# Designing a minibinder against a Pseudomonadales transcriptional regulator

The target is a transcriptional regulator from Pseudomonadales, or possibly one domain of it.

Target sequence: MDIFEMLREHIRSQSSLARELGISPQALDGWRKRKQIPAERVLDIERITGLKVTRYMMRPDIFGAAPLPANEANLRLADIKKTELQETIARSVALG

Starting binder: SEDDDDPADAGSELGGMTVEELKKMIQELTDIIEKNEKILASITSNSPLAELLKQRITQIIIDAKPRKNLHTYLLKRKIRRLKRQAQQ

The two are predicted to dock like this:
């Protein structure tokens, strides 16, 4: 299943998506023909789909692999692999 | 990639950012990540409150890193595009 088929399952219609993004349906069809979502639109589309179609699904070449989800999986991994997770986070860049 | 030159992006907020705006956003996201990673490393307790705080700080970091990756990609692309324009 390509990314545009996945998007269709989580939006009201392609016309509504184009309207929410402020673009023409022809521009959206252009993305579909090229089979790639422009980098600049990824975060807006993720928000519009309510995180059902994520930046990691749309552009893994830009965003890399999905991190651990903050909710259920993050809590379970903290319980099971606490030491490993703590070491990984400690090596990550500091927070602002 | 050549899809990054899509004319439909001309109207997006991200599509019109200058080199200076992209650098500023990257620095702001770096500062957010750096501060929150320091706070996270300072929380050594395993109490339920400490675990809740660690989870919330981790979520801030998880949200910020991909945004930094996006702006970094856009900056590199913008610089490549400006270099090509200067050579033509």
């Amino acid at each position: 299943m390509d990314i545009f088929e996945m998007l269709r399952e989580h939006i009201r219609s392609q016309s509504s998506l184009a309207r929410e993004l402020g673009i023409s349906p022809q521009a959206l069809d252009g993305w579909r023909k090229r089979k790639q979502i422009p980098a600049e639109r990824v975060l807006d589309i993720e928000r519009i789909t309510g995180l059902k179609v994520t930046r990691y699904m749309m552009r893994p070449d830009i965003f890399g692999a999905a991190p651990l989800p903050a909710n259920e999986a993050n809590l379970r991994l903290a319980d099971i692999k606490k030491t490993e997770l703590q070491e990984t986070i400690a090596r990550s860049v500091a927070l602002g | 990639s050549e899809d990054d030159d899509d004319p439909a992006d001309a109207g997006s907020e991200l599509g019109g950012m200058t080199v200076e705006e992209l650098k500023k956003m990257i620095q702001e996201l770096t500062d957010i990540i750096e501060k929150n990673e320091k706070i996270l490393a300072s929380i050594t307790s395993n109490s339920p409150l400490a675990e809740l705080l660690k989870q919330r700080i981790t979520q801030i970091i998880i949200d910020a890193k991909p945004r930094k990756n996006l702006h970094t990609y856009l900056l590199k692309r913008k610089i490549r595009r400006l270099k090509r324009q200067a050579q033509q």

Every structure and outcome here comes from comparing computed interfaces, and none is measured.

## D6E + S45G

From what the model says, D6E + S45G likely enhances binding, and both replacements enter the parent sequence. Binder loop residue D6 rests on target P38, whereas the longer E6 hydrogen-bonds to the target's A39 backbone and forms a salt bridge with its R59, despite the like-charged E40 nearby. The pose shifts, and binder D9 gains a backbone hydrogen bond to target E40. Binder position 45 makes no lasting contact either way, but I cannot separate the two contributions.

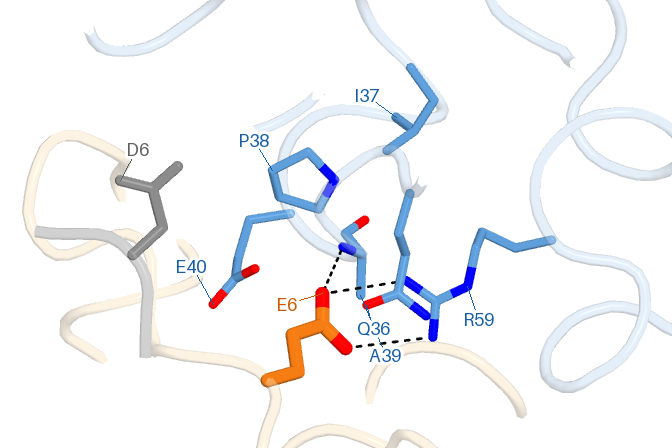
D6E beside target P38, A39, E40 and R59, with the old side chain gray, the new one orange and target residues blue. Here and below, any dashes link polar atoms that lie close in one sampled model; only those that persist from model to model count as bonds in the text.

## E6D + L74E

If the binder undergoes E6D + L74E, its complex is predicted to form far less readily, with no reliable pose. E6D undoes the extension toward target R59. L74E puts a carboxylate where leucine, on the binder's second helix, lies against target E40, so repulsion is plausible. The parent sequence stands.

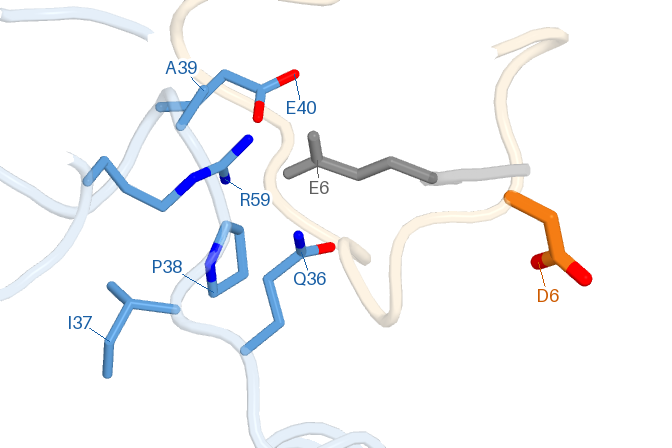
E6D near target A39, E40 and R59.

## E2N + L70F

The way I see it, E2N + L70F is a large predicted loss, leaving no credible pose, and is dropped. Binder E2 only grazes target D61, while L70 nestles among the target's A39, L43, I62 and F63. I suspect phenylalanine is too bulky for that hydrophobic patch, though it is not tested alone.

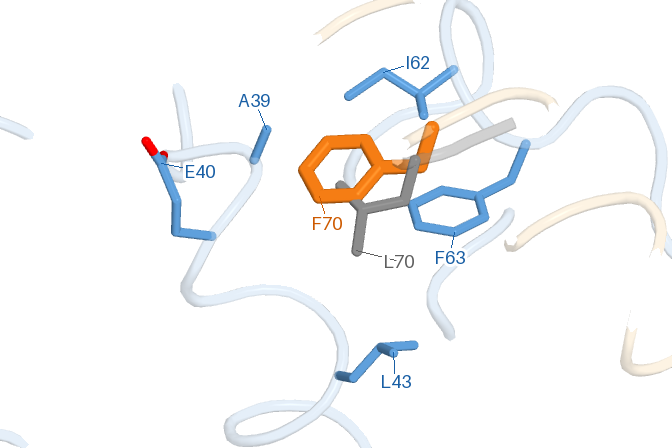
L70F among target A39, L43, I62 and F63.

## I32T + Y73R

The model suggests that I32T + Y73R sharply diminishes binding, and it cannot place this variant, which is discarded. Binder I32, in the first helix, has no stable target contact. Binder Y73 covers target A39 and I62 and hydrogen-bonds to target R59. Arginine would remove the ring and bring like charges together.

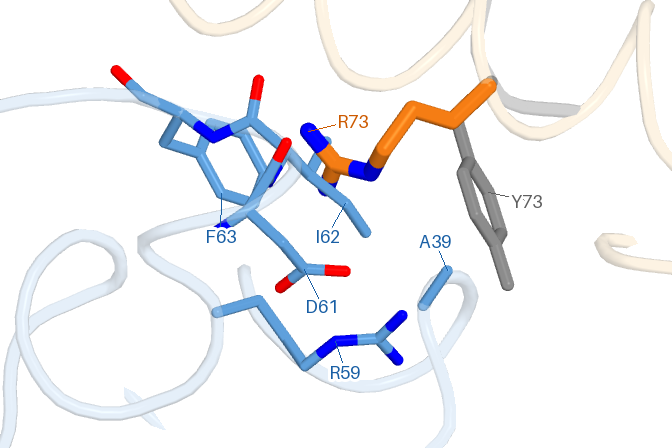
Y73R beside target A39, R59 and I62.

## L14H

With L14H, the complex is expected to form less readily, so leucine stays. Either residue at this binder loop position touches target E40, but the pose moves. Binder D5 and P7 pick up target R34 and W31, respectively, while binder D9 loses its backbone hydrogen bond to target E40 and binder L70 leaves target L43. The exchange seems a poor one.

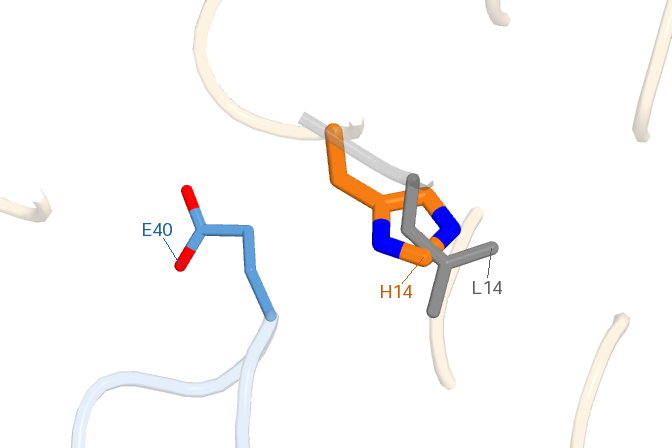
L14H against target E40.

## E2D + L14A

I read E2D + L14A as a predicted loss, and it is set aside. Binder position 2 gives up its faint touch on target D61, while A14 still meets target E40. Binder P7 and A8 find new contacts in a shifted pose, but D9 again loses its backbone hydrogen bond. Leucine may help hold this loop in register.

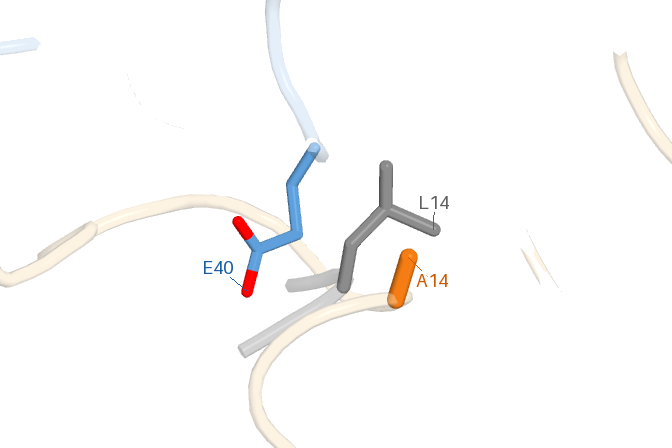
L14A against target E40.

## E6D + L70K

According to the model, E6D + L70K likely weakens binding severely. No convincing pose emerges, and the parent sequence remains. The starting binder docks with D6, so I lean toward blaming binder K70, which would push a charge into the hydrophobic patch around target L43 and F63.

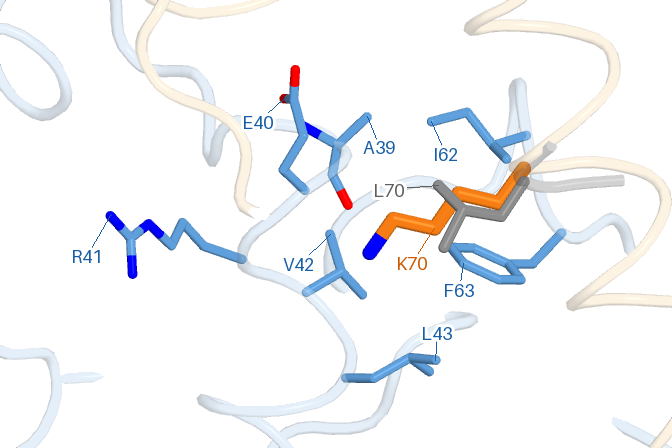
L70K among target A39, L43, I62 and F63.

## G15L + Y73R

If the binder takes on G15L + Y73R, the complex should form far less readily, as the model finds no dependable pose. Binder G15 just brushes target E40, and leucine could crowd that loop. Still, a second collapse involving Y73R points toward the lost tyrosine contacts. Neither replacement is kept.

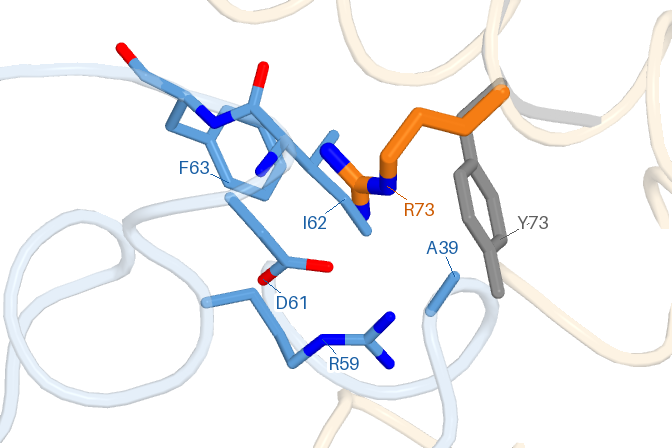
Y73R near target A39, R59 and I62.

## P66A + L70E

To my eye, P66A + L70E is a heavy predicted loss, without a trustworthy pose, and is rejected. Binder P66, in the second helix, leans on target R55 and F63, and alanine offers less surface. The likelier culprit is binder E70, since burying a carboxylate among hydrophobic side chains is costly.

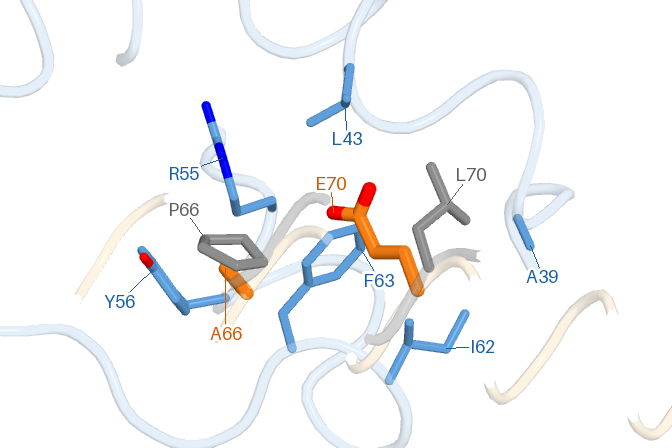
P66A + L70E facing target A39, L43, R55, I62 and F63.

## L70I + Y73L

The model indicates that L70I + Y73L greatly diminishes binding, leaving the pose unresolved and the parent sequence in place. Both new binder residues are hydrophobic, but isoleucine branches closer to the backbone, and leucine cannot hydrogen-bond to target R59. Hydrophobicity alone is apparently not enough here.

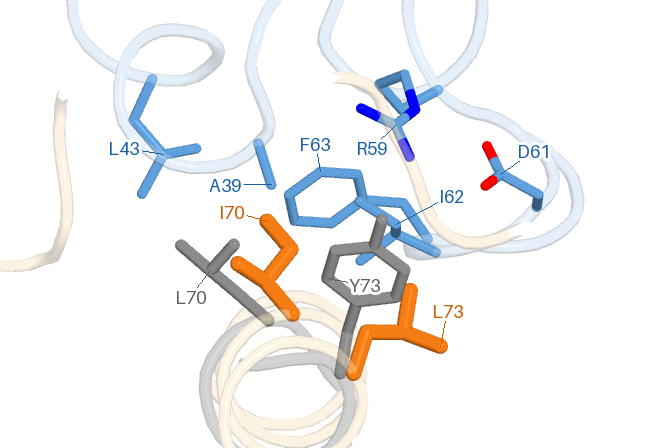
L70I + Y73L facing target A39, L43, R59, I62 and F63.

## E6Q + I32M

After E6Q + I32M, the complex is predicted to form about as readily, and neither is adopted. Binder M32, like isoleucine, makes no persistent target contact. In a shifted pose, binder Q6 loses the hydrogen bond and salt bridge and merely skims target R34, Q36 and P38. Those bonds therefore look dispensable, perhaps because losing the charge also relieves repulsion from target E40.

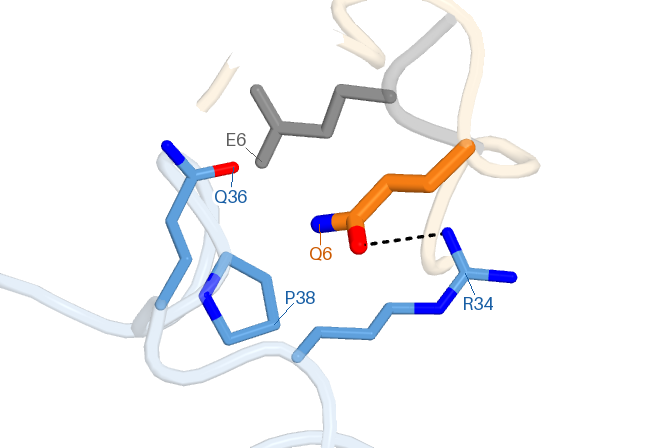
E6Q near target R34, Q36 and P38.

## P66D

As I see it, P66D is a large predicted gain, and it joins the parent sequence. Binder D66 keeps proline's contacts with target R55 and F63, adds a salt bridge to R55, and packs against and hydrogen-bonds to target Y56. As the pose adjusts, binder D63 also pairs with target R55, and binder I62 meets target P67. A carboxylate seems well suited to this spot, where arginine and tyrosine offer polar partners beside the hydrophobic patch.

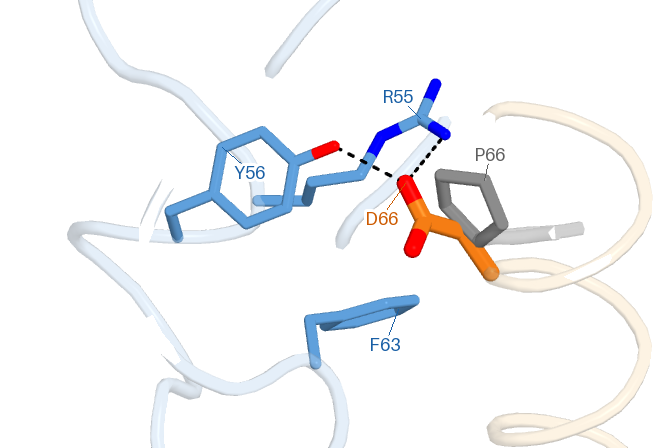
P66D beside target R55, Y56 and F63.

## L29Y + Q59M

Going by the model, L29Y + Q59M likely has little effect on binding, so the parent sequence stands. Binder position 29 has no regular target partner either way. On the second helix, binder Q59 lies against target N74 and L77, whereas methionine only grazes target A73 and N74. A new contact between binder I57 and target I89 may compensate.

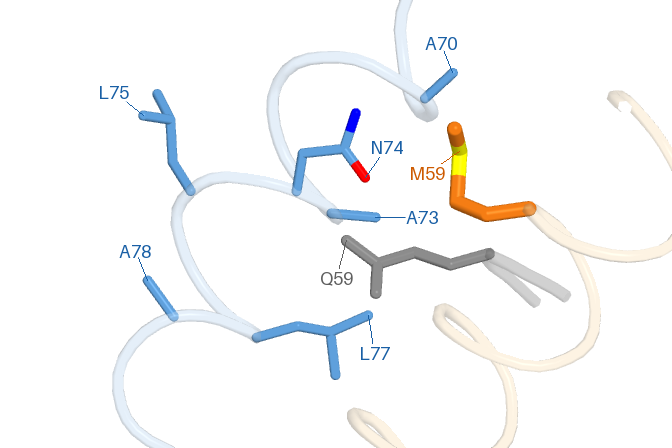
Q59M near target A73, N74 and L77.

## L74E

If the binder undergoes L74E alone, the complex is expected to form less readily, and leucine is retained. The pose shifts, and packing against target E40 gives way to two negative charges close together. This supports the repulsion suspected earlier, although the variant still docks, now with E6 and D66 present.

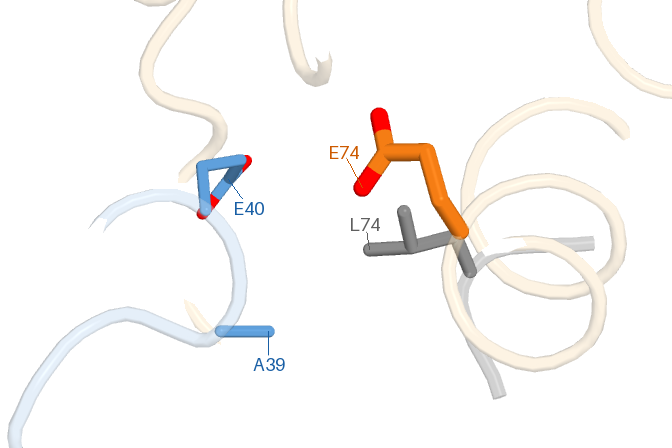
L74E beside target A39 and E40.

## Q59M + N69L

I take Q59M + N69L to be a predicted non-event for binding, and it is not carried forward. Binder M59 now sits on target L75 and L77, and binder position 69 trades a light touch on target I62 for packing on F63. However, the pose moves and binder L70 loses target I62, which may cancel any benefit.

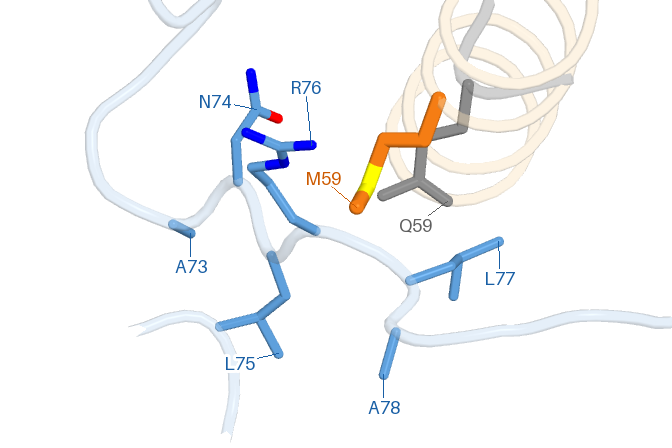
Q59M near target N74, L75 and L77.

## K35R

From what the model says, K35R likely leaves binding about the same, so lysine stays. The pose shifts, but neither side chain at this position in the binder's first helix holds a target contact, and the charge is conserved.

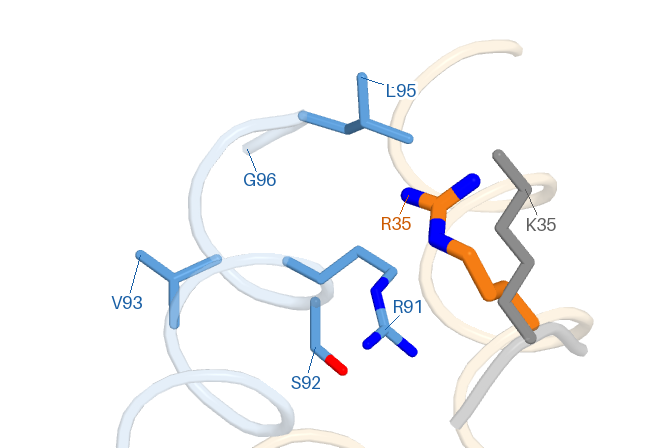
K35R near target R91, S92, L95 and G96.

## I60Q

With I60Q, the complex is predicted to form about as readily, and the parent sequence is unchanged. Binder I60, on the second helix, loses its packing on target I89, and in the shifted pose binder Q59 leaves target N74. I infer that these contacts contribute little.

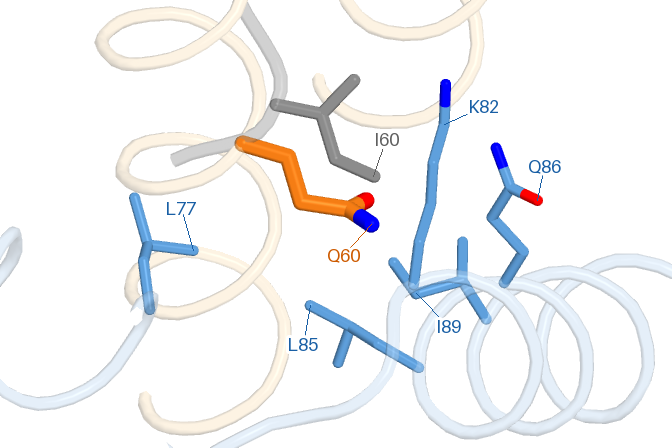
I60Q near target L85 and I89.

## What this target wants from a binder

The best design carries D6E + S45G + P66D and is predicted to bind far better than the starting binder.

Final binder: SEDDDEPADAGSELGGMTVEELKKMIQELTDIIEKNEKILASITGNSPLAELLKQRITQIIIDAKDRKNLHTYLLKRKIRRLKRQAQQ

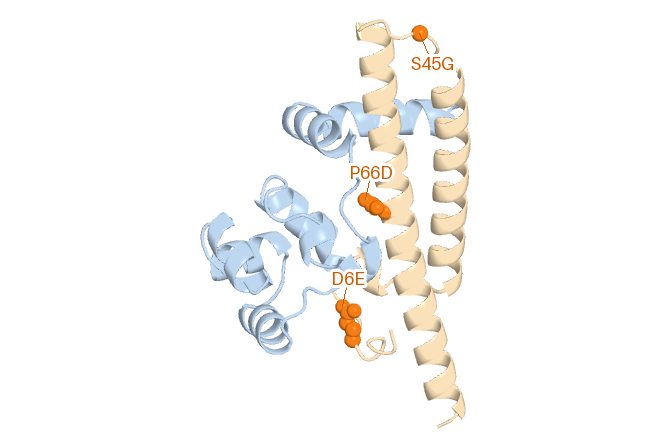
The final complex, with the target pale blue, the binder pale orange and side chains that differ from the start as orange spheres.

The predictions favor a second helix that combines fitted hydrophobic packing with complementary charge. The clearest gain is aspartate at binder position 66, facing target R55 and Y56 with support from binder D63. Binder L70 covers target A39, L43, I62 and F63, while binder Y73 adds a ring and a hydrogen bond to target R59. Every variant altering 70 or 73 loses its pose, though each carries two replacements, so keeping leucine and tyrosine is the cautious choice.

Around target E40, the model prefers leucine at binder positions 14 and 74, with binder R77 supplying a salt bridge. In the binder's N-terminal loop, D9 pairs with target R41, and position 6 accepts glutamate or glutamine. Binder positions 29, 35, 59, 60 and 69 tolerate the replacements tried without a predicted gain. The changes to avoid are an acid at 74, histidine or alanine at 14, and probably charge or altered shape at 70 and 73.